Tuning a nanobody against transcription elongation factor 1 homolog

The target is transcription elongation factor 1 homolog from Ecdysozoa, a small zinc-binding protein that travels with RNA polymerase II. The site covers several of its strands, the adjoining loops and part of a helix.

Target sequence: MGRRKSKRKGAPRKKNIQPLPILFDCPFCNHKQSCEAKLDKAKKIGRITCTVCQEFFQTHINYLTEAIDVFNDWIDACEEEN

Starting nanobody: QVQLVESGGGPVEAGGSLRLSCAASGRTSDIIAFAWFRQAPGKEREFLSVLWWDFGDTSIADSVKGRFTMSRDPAKITVYLQMNGLKPEDTAVYYCAAVRTGLGSSAAKPGSYDDWGQGTQVTVSS

Modelled complex:
């Protein structure tokens, strides 16, 4: 009874060479994982852009902001403009 | 108000190079991005490139990828379009544009941009 798989799942606590990009499905052109958020916490600016249709959003952020927050703010801003 | 002034256009031989400049003045602190577009006679404006000002990164349209490069000089609030390997089909009026609103607009659409320059003519002869 080997348990090598469970060991590997728990090992890399302290990686990381570089952060993996967090990608979102584009709500405008429906391409999967085409939207990348970039955050500059020193400048307090977040931007999300679809690499297919070039829809974009830029907003102010704070040190607690994560990529999903920028995405959700984008969606909320689009709905409020309706 | 933001004013955009393009320069550097003119006649050029096929295979040649030009560098266009776009200097911004006025209330430039709100600018999110600059873009280059071009319009050939009888055609719609075509997106070429965008530079996101605070991040410094760019995107280039596939039609000119490998030949055109966008860059900036932050001290002069100026962006550039370096055009290499020019072809007769690159003949057009080239426009600089800027966007100041961050709401979900396509960077590739002319309607997304708040400010426009007057354009500079590029003419590529064979």
């Amino acid at each position: 009874m080997g348990r090598r798989k469970s060991k590997r799942k728990g090992a890399p606590r302290k990686k990381n060479i570089q952060p993996l990009p967090i990608l979102f499905d584009c709500p405008f052109c429906n391409h999967k994982q085409s939207c990348e958020a970039k955050l500059d916490k020193a400048k307090k600016i977040g931007r999300i852009t679809c690499t297919v249709c070039q829809e974009f959003f830029q907003t102010h952020i704070n040190y607690l902001t994560e990529a999903i927050d920028v995405f959700n703010d984008w969606i909320d801003a689009c709905e409020e403009e309706n | 108000q933001v004013q955009l002034v393009e320069s550097g256009g003119g006649p050029v031989e096929a295979g040649g190079s030009l560098r266009l400049s776009c200097a911004a003045s006025g209330r430039t602190s709100d600018i999110i991005a600059f873009a280059w577009f071009r319009q050939a006679p009888g055609k719609e404006r075509e997106f070429l490139s965008v530079l996101w000002w605070d991040f410094g990164d760019t995107s280039i349209a596939d039609s000119v990828k490998g030949r055109f490069t966008m860059s900036r000089d932050p001290a002069k609030i100026t962006v550039y379009l370096q055009m290499n390997g020019l072809k007769p089909e690159d003949t057009a009026v080239y426009y600089c544009a800027a966007v100041r609103t961050g709401l979900g607009s396509s960077a590739a659409k002319p309607g997304s941009y708040d400010d426009w320059g007057q354009g500079t003519q590029v003419t590529v002869s064979s």

Residues are numbered sequentially along each chain, without an antibody scheme. Of the nanobody's three binding loops, CDR1 touches target Gln58, CDR2 lies over target Lys38, Ile45 and Arg47, and CDR3 runs beside the target strand from Gln54 to Gln58.

All structures and outcomes here are computed rather than measured, with each effect judged by comparing how predicted interfaces score. Every round starts from the baseline, the best design so far, and a swap is carried forward only if it improves on that design.

Round 1. Swapping isoleucine 32 to tyrosine in CDR1 is predicted to destabilize the complex. Ile32 rests against target Gln58, whereas the tyrosine variant cannot be placed on the target with confidence. The aromatic ring may be too large for the space that isoleucine fills.

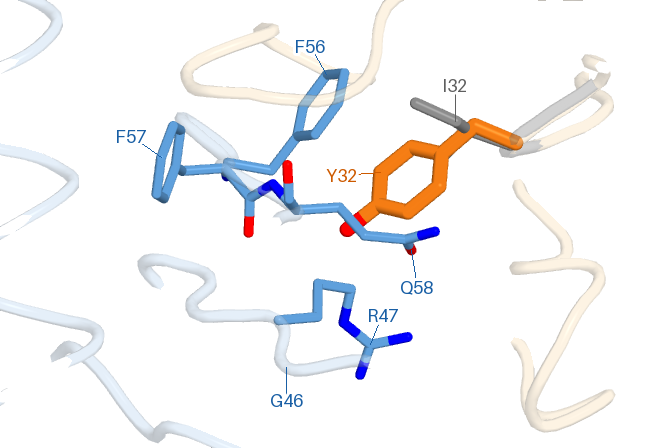
Isoleucine 32 (gray) to tyrosine (orange), laid onto the baseline's pose, with target Gly46, Arg47, Phe56, Phe57 and Gln58 in blue. In every panel, a dashed line is a polar contact in that particular model; the text goes by what most predictions agree on, which may be fewer bonds.

Round 2. Changing glycine 102 to lysine in CDR3 scores about level with the baseline. Gly102 forms a backbone hydrogen bond with target Gln58, while the lysine loses that bond and only grazes target Phe56. This particular bond therefore seems dispensable.

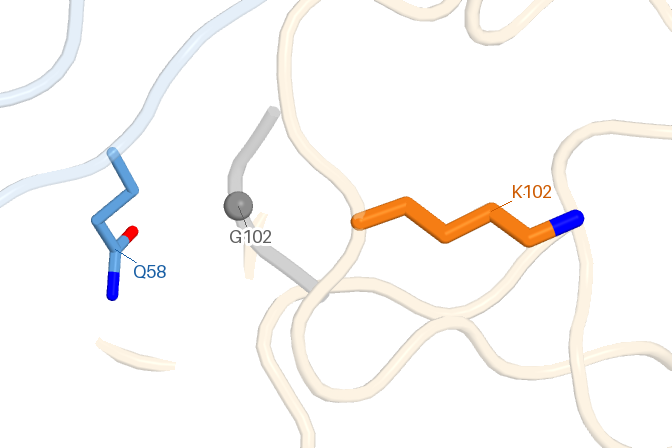
Glycine 102 to lysine, with target Gln58.

Round 3. For isoleucine 32 to glycine, the predicted effect is negative. The side chain that meets target Gln58 is gone, and no reliable binding arrangement emerges. Together with the tyrosine result, this suggests that the position suits a medium-sized hydrophobic residue.

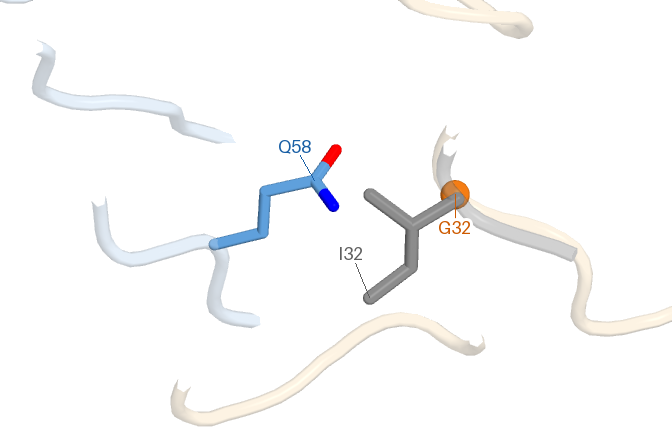
Isoleucine 32 to glycine, with target Gln58.

Round 4. The swap of glycine 104 to isoleucine in CDR3 scores below the baseline. Gly104 pairs its backbone with that of target Phe56, and the variant's placement is uncertain. Glycine lets a chain approach closely and bend freely, and a branched side chain probably interferes with one or both.

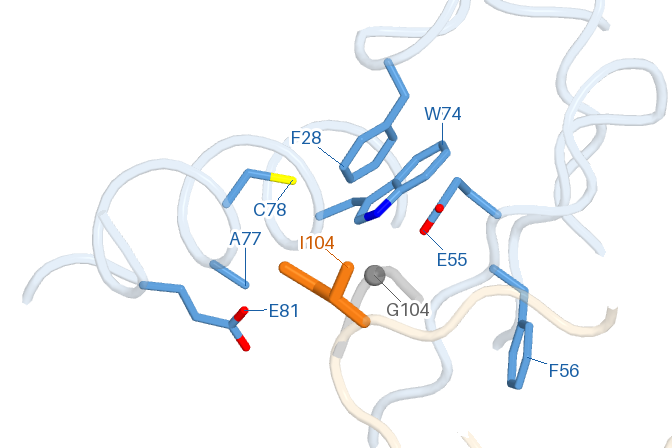
Glycine 104 to isoleucine, with target residues including Phe56, Trp74, Ala77 and Glu81.

Round 5. Taking tryptophan 52 to serine in CDR2 is predicted to destabilize the complex. The tryptophan's broad ring lies against target Arg47 and Thr49, and without it the nanobody has no well-defined position. Serine is likely too small to cover this face of the strand.

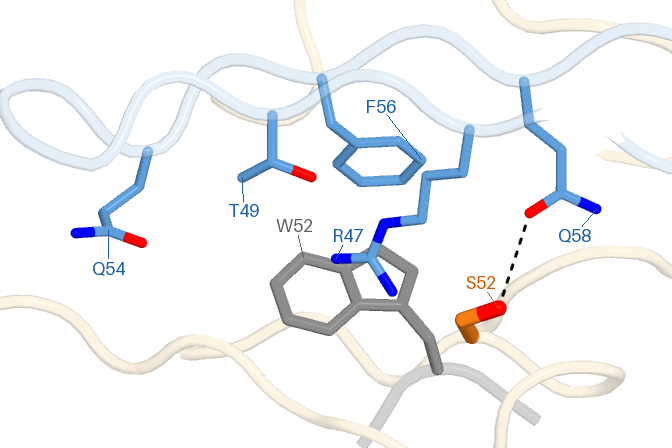
Tryptophan 52 to serine, with target Arg47, Thr49, Gln54, Phe56 and Gln58.

Round 6. Two swaps together, glycine 56 to aspartate in CDR2 and glycine 102 to proline in CDR3, have a roughly neutral predicted effect. Nanobody position 56 has no lasting contact with the target in either form. Pro102 keeps the backbone bond to target Gln58, presumably through its carbonyl, since proline has no amide hydrogen. Nearby, nanobody Ser105 loses its backbone bond and packing with target Phe56.

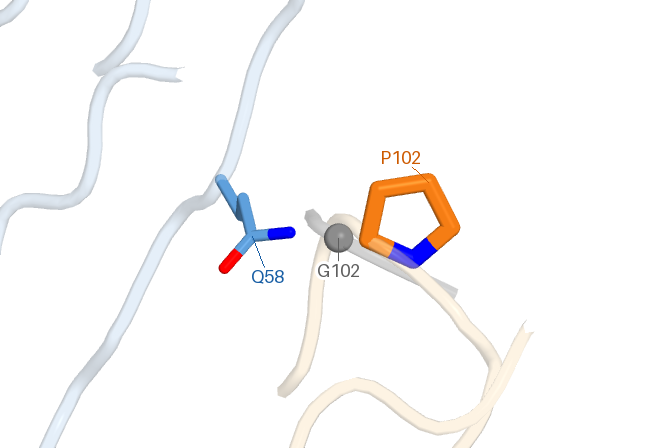
Glycine 102 to proline, with target Gln58.

Round 7. With aspartate 57 changed to tryptophan in CDR2, the design scores below the baseline. Asp57 forms salt bridges with target Lys38 and Arg47, and the variant yields no trustworthy model of the complex. Either the lost negative charge or the added bulk could be responsible.

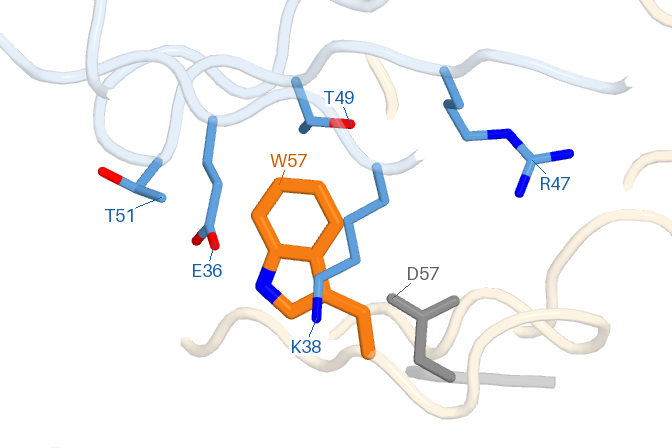
Aspartate 57 to tryptophan, with target Glu36, Lys38, Arg47, Thr49 and Thr51.

Round 8. Changing leucine 103 to methionine in CDR3 has a negative predicted effect. Leu103 nestles between strand and helix, against target Phe57, Ala77 and Glu81. Methionine is also hydrophobic, yet it leaves the binding mode unresolved, which suggests that leucine's branched shape matters here.

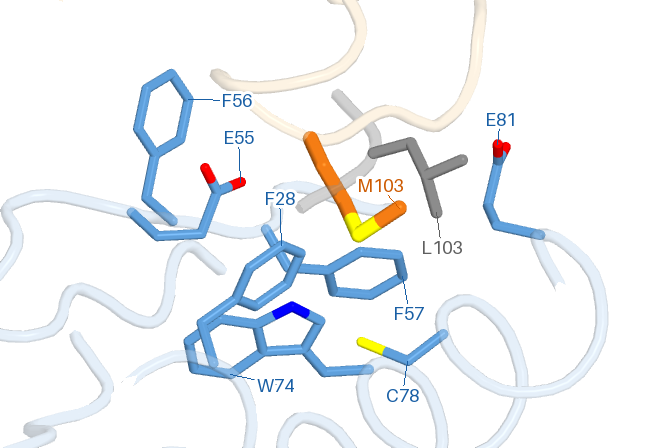
Leucine 103 to methionine, with target residues including Phe57, Trp74, Cys78 and Glu81.

Round 9. Swapping alanine 107 to proline in CDR3 leaves predicted stability about unchanged. Ala107 makes a backbone bond with target Gln54 and touches target Phe56, while proline loses the bond but leans on both residues. Elsewhere, nanobody Ser106 gains packing with target Gln54, nanobody Ser105 loses its hold on target Phe56, and nanobody Arg72 nears the like-charged target Lys43. These gains and losses may cancel.

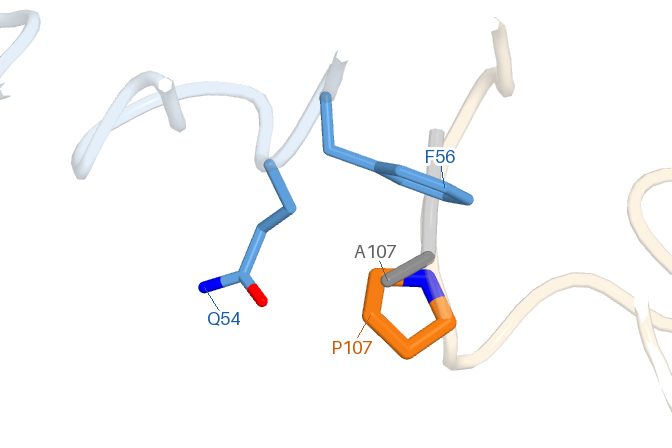
Alanine 107 to proline, with target Gln54 and Phe56.

Round 10. The swap of aspartate 57 to serine is predicted to destabilize the complex. Serine cannot form the salt bridges to target Lys38 and Arg47, and the variant finds no convincing position. Since small and large neutral residues both fall short, loss of charge is the likelier shared cause.

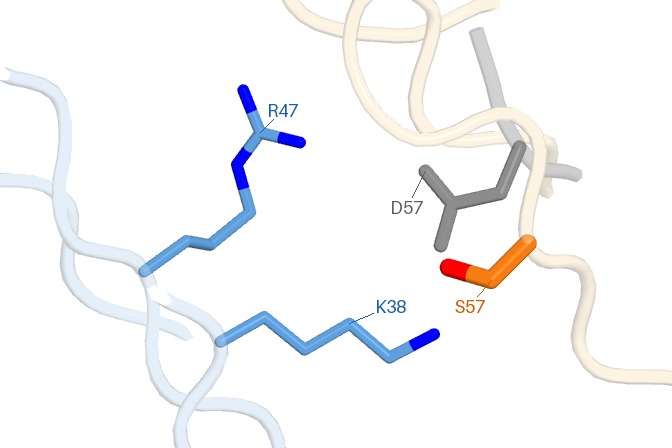
Aspartate 57 to serine, with target Lys38 and Arg47.

Round 11. Changing threonine 101 to lysine in CDR3 is predicted to stabilize the complex, and Lys101 joins the baseline. Both residues only brush target Phe56, so direct contact does not explain the gain. The loop may settle differently, as nanobody Ser106 now meets target Gln54 while nanobody Ser105 gives up its backbone bond and packing with target Phe56.

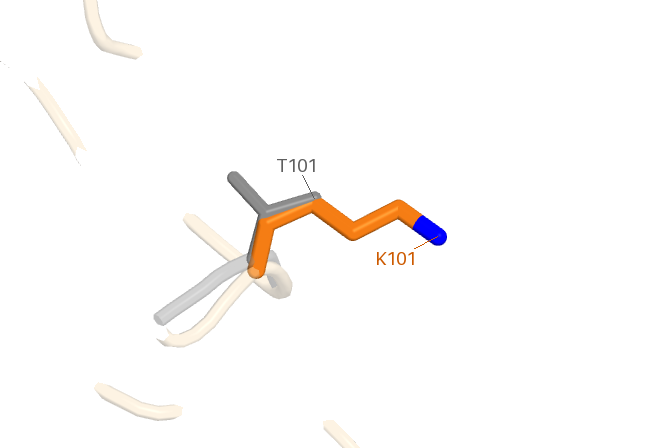
Threonine 101 to lysine, with no target residue close enough to be drawn.

Round 12. Glycine 102 to proline, this time alone, scores about the same as the baseline. The backbone bond to target Gln58 survives, although the one between nanobody Gly104 and target Phe56 disappears. With both lysine and proline tolerated, position 102 appears to depend little on its side chain.

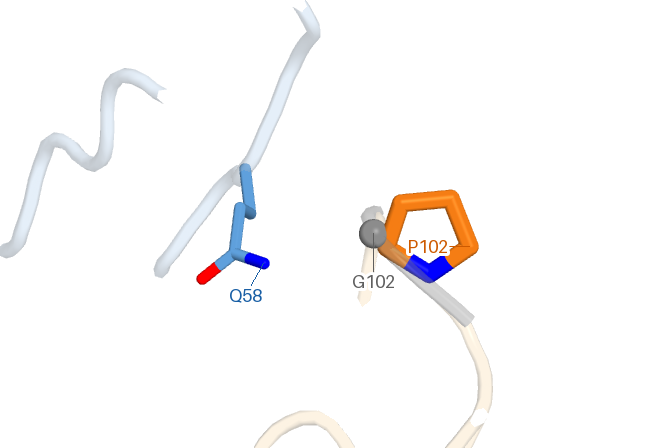
Glycine 102 to proline, beside target Gln58.

Round 13. For glycine 104 to valine, the predicted effect is negative. The baseline's glycine bonds to the backbone of target Phe56, but the valine variant cannot be reliably positioned. Even a smaller branched residue than isoleucine seems not to fit this stretch of the loop.

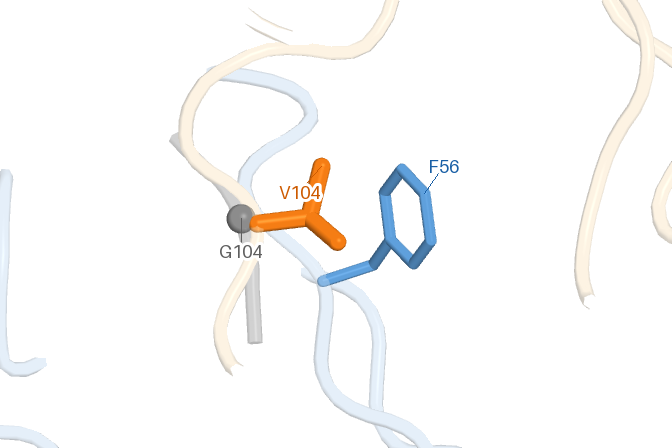
Glycine 104 to valine, with target Phe56.

Round 14. Taking serine 106 to aspartate in CDR3 scores below the baseline. Ser106 hydrogen-bonds to the backbone of target Cys53 and sits against target Gln54, while the variant's binding geometry is unclear. Aspartate's side chain cannot donate a hydrogen bond as serine's does, and its charge may also be unwelcome near target Glu55.

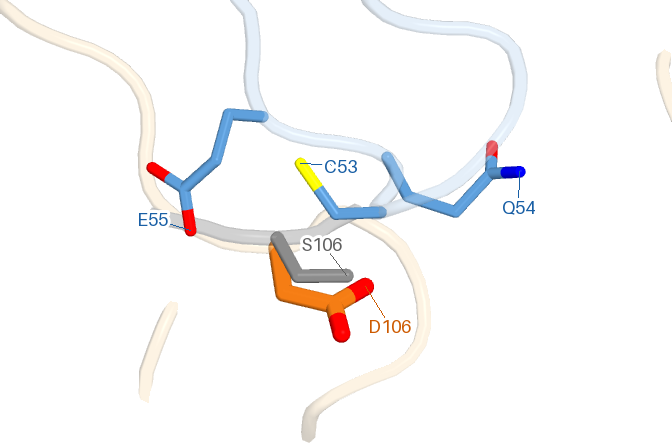
Serine 106 to aspartate, with target Cys53, Gln54 and Glu55.

Round 15. Two swaps together, serine 59 to tryptophan in CDR2 and valine 99 to isoleucine in CDR3, score above the baseline, and both are kept. Ser59 hardly reaches target Gln54, whereas the tryptophan lies against it, and Ile99 maintains valine's contact with target Phe56. Added packing plausibly helps, though neither swap can be credited alone. The gain comes even as nanobody Gly104 loses its bond to target Phe56 and nanobody Ser106 its packing with target Gln54.

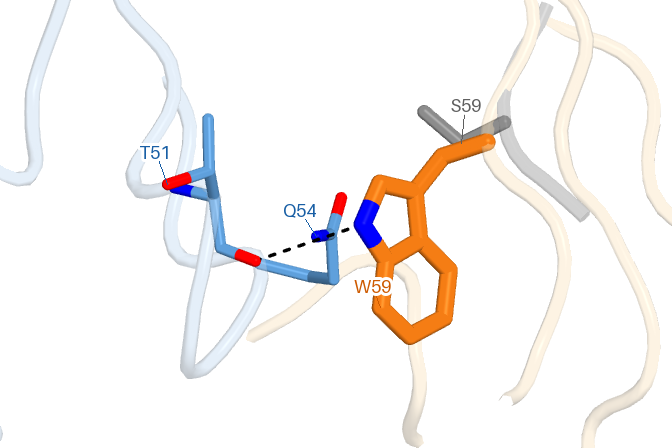
Serine 59 to tryptophan, with target Thr51 and Gln54.

Round 16. Swapping phenylalanine 55 to aspartate in CDR2 is predicted to destabilize the complex severely. The ring spreads over target Lys38, Leu39, Ile45, Gly46 and Arg47, and aspartate trades all this for a salt bridge to that arginine. Among other shifts, nanobody Asp54 also bridges to target Arg47 but leaves target Ile45, nanobody Asp57 loses its bridge to the arginine, and nanobody Leu103 parts from target Ala77. New charge pairs apparently cannot replace the aromatic packing, and the clustered aspartates may compete for one partner.

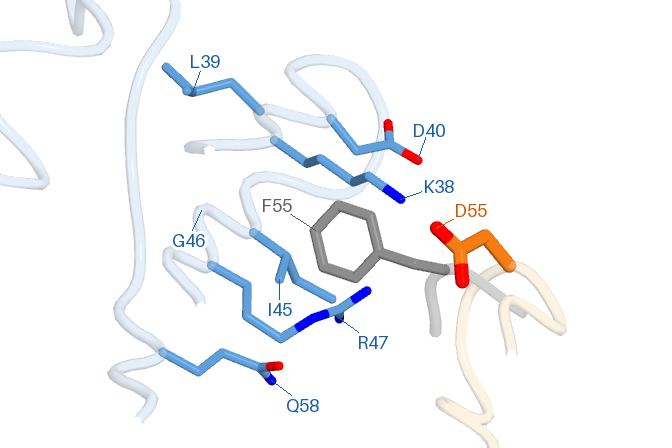
Phenylalanine 55 to aspartate, with target residues including Lys38, Leu39, Ile45, Gly46 and Arg47.

Round 17. For serine 112 to alanine in CDR3, the predicted effect is positive, and Ala112 is carried forward. Either residue makes only glancing contact with target Phe56. The swap removes a hydroxyl at the rim of the interface, but the contacts do not reveal why that helps.

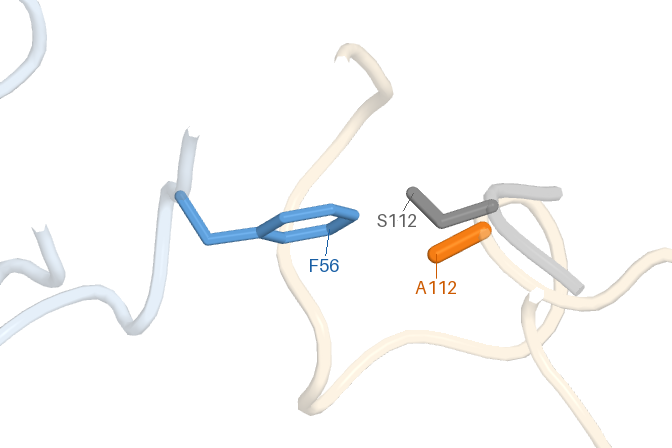
Serine 112 to alanine, with target Phe56.

Round 18. With serine 105 changed to aspartate in CDR3, the design scores above the baseline and replaces it. Ser105 only skims target Glu55 and Phe56, and the aspartate puts a negative charge close to that glutamate. Like charges normally repel, so the contacts leave this gain unexplained.

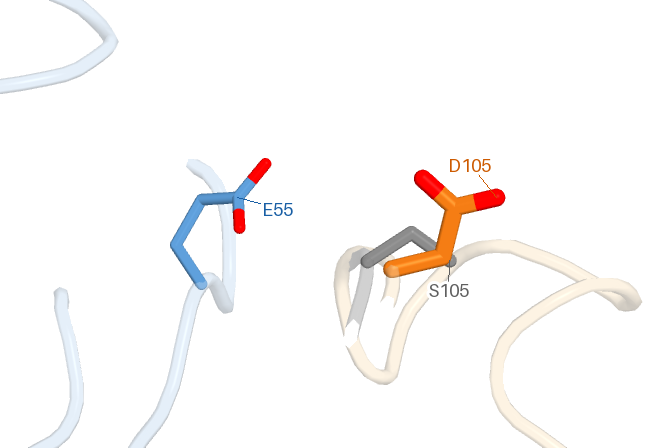
Serine 105 to aspartate, with target Glu55.

Round 19. Changing phenylalanine 34 to methionine in CDR1 has essentially no predicted effect, so Phe34 stays. Neither side chain keeps up a contact with the target, which is consistent with a neutral exchange of hydrophobic residues.

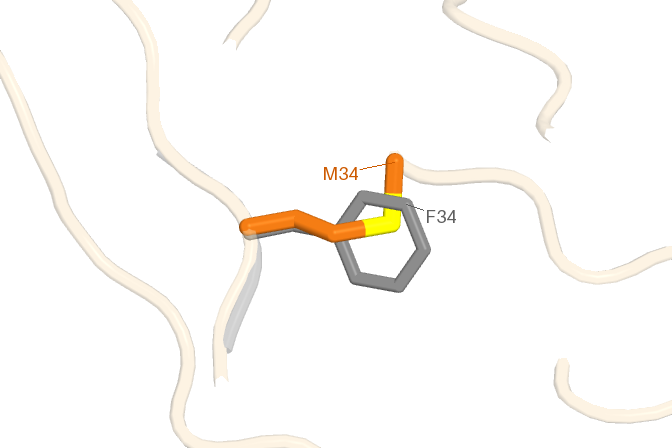
Phenylalanine 34 to methionine, with no target residue near enough to be drawn.

The best design overall is the baseline from round 18, which scores far above the starting nanobody and has a confidently predicted interface. It carries serine 59 to tryptophan, valine 99 to isoleucine, threonine 101 to lysine, serine 105 to aspartate and serine 112 to alanine.

Final nanobody: QVQLVESGGGPVEAGGSLRLSCAASGRTSDIIAFAWFRQAPGKEREFLSVLWWDFGDTWIADSVKGRFTMSRDPAKITVYLQMNGLKPEDTAVYYCAAIRKGLGDSAAKPGAYDDWGQGTQVTVSS

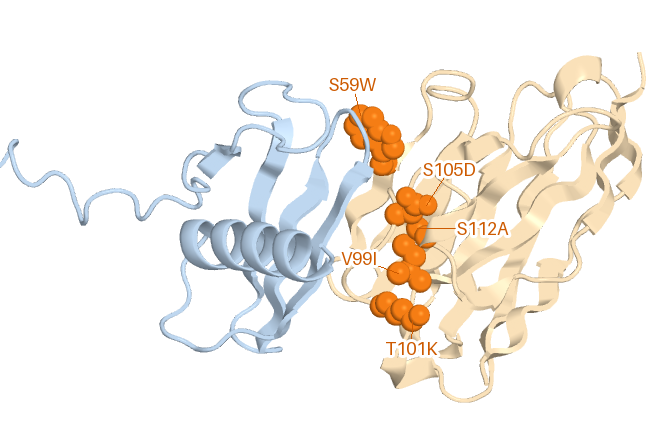
The whole final complex, with the target in pale blue, the nanobody in pale orange and the side chains that differ from the start as orange spheres.

Against this target, the predictions favor a CDR2 that combines aromatic surface with negative charge. Nanobody Phe55 covers the patch around target Ile45 and Gly46, and nanobody Trp52 lies against target Arg47 and Phe56 in the final model. Beside them, Asp57 pairs with target Lys38 and Arg47, and Asp54 with target Lys43. In CDR1, the medium-sized hydrophobic Ile32 is preferred against target Gln58.

In CDR3, they favor a close fit along the target's strand: leucine at 103 between strand and helix, glycine at 104 even though its backbone bond appears expendable, and serine at 106 to bond with the target's backbone. Tryptophan at 59 and isoleucine at 99 are favored as a pair, the first against target Thr51 and Gln54 and the second against target Phe56. The nanobody's Lys101, Asp105 and Ala112 each improve the prediction without a clear explanation in their own contacts, while its positions 34, 102 and 107 tolerate the swaps tried.

The predictions argue against neutralizing the nanobody's Asp57, shrinking Trp52, greatly resizing Ile32, exchanging Leu103 for methionine, or placing a branched residue at 104 or aspartate at 106. Above all, they disfavor giving up the ring of Phe55 for an acidic side chain, even one that gains a salt bridge.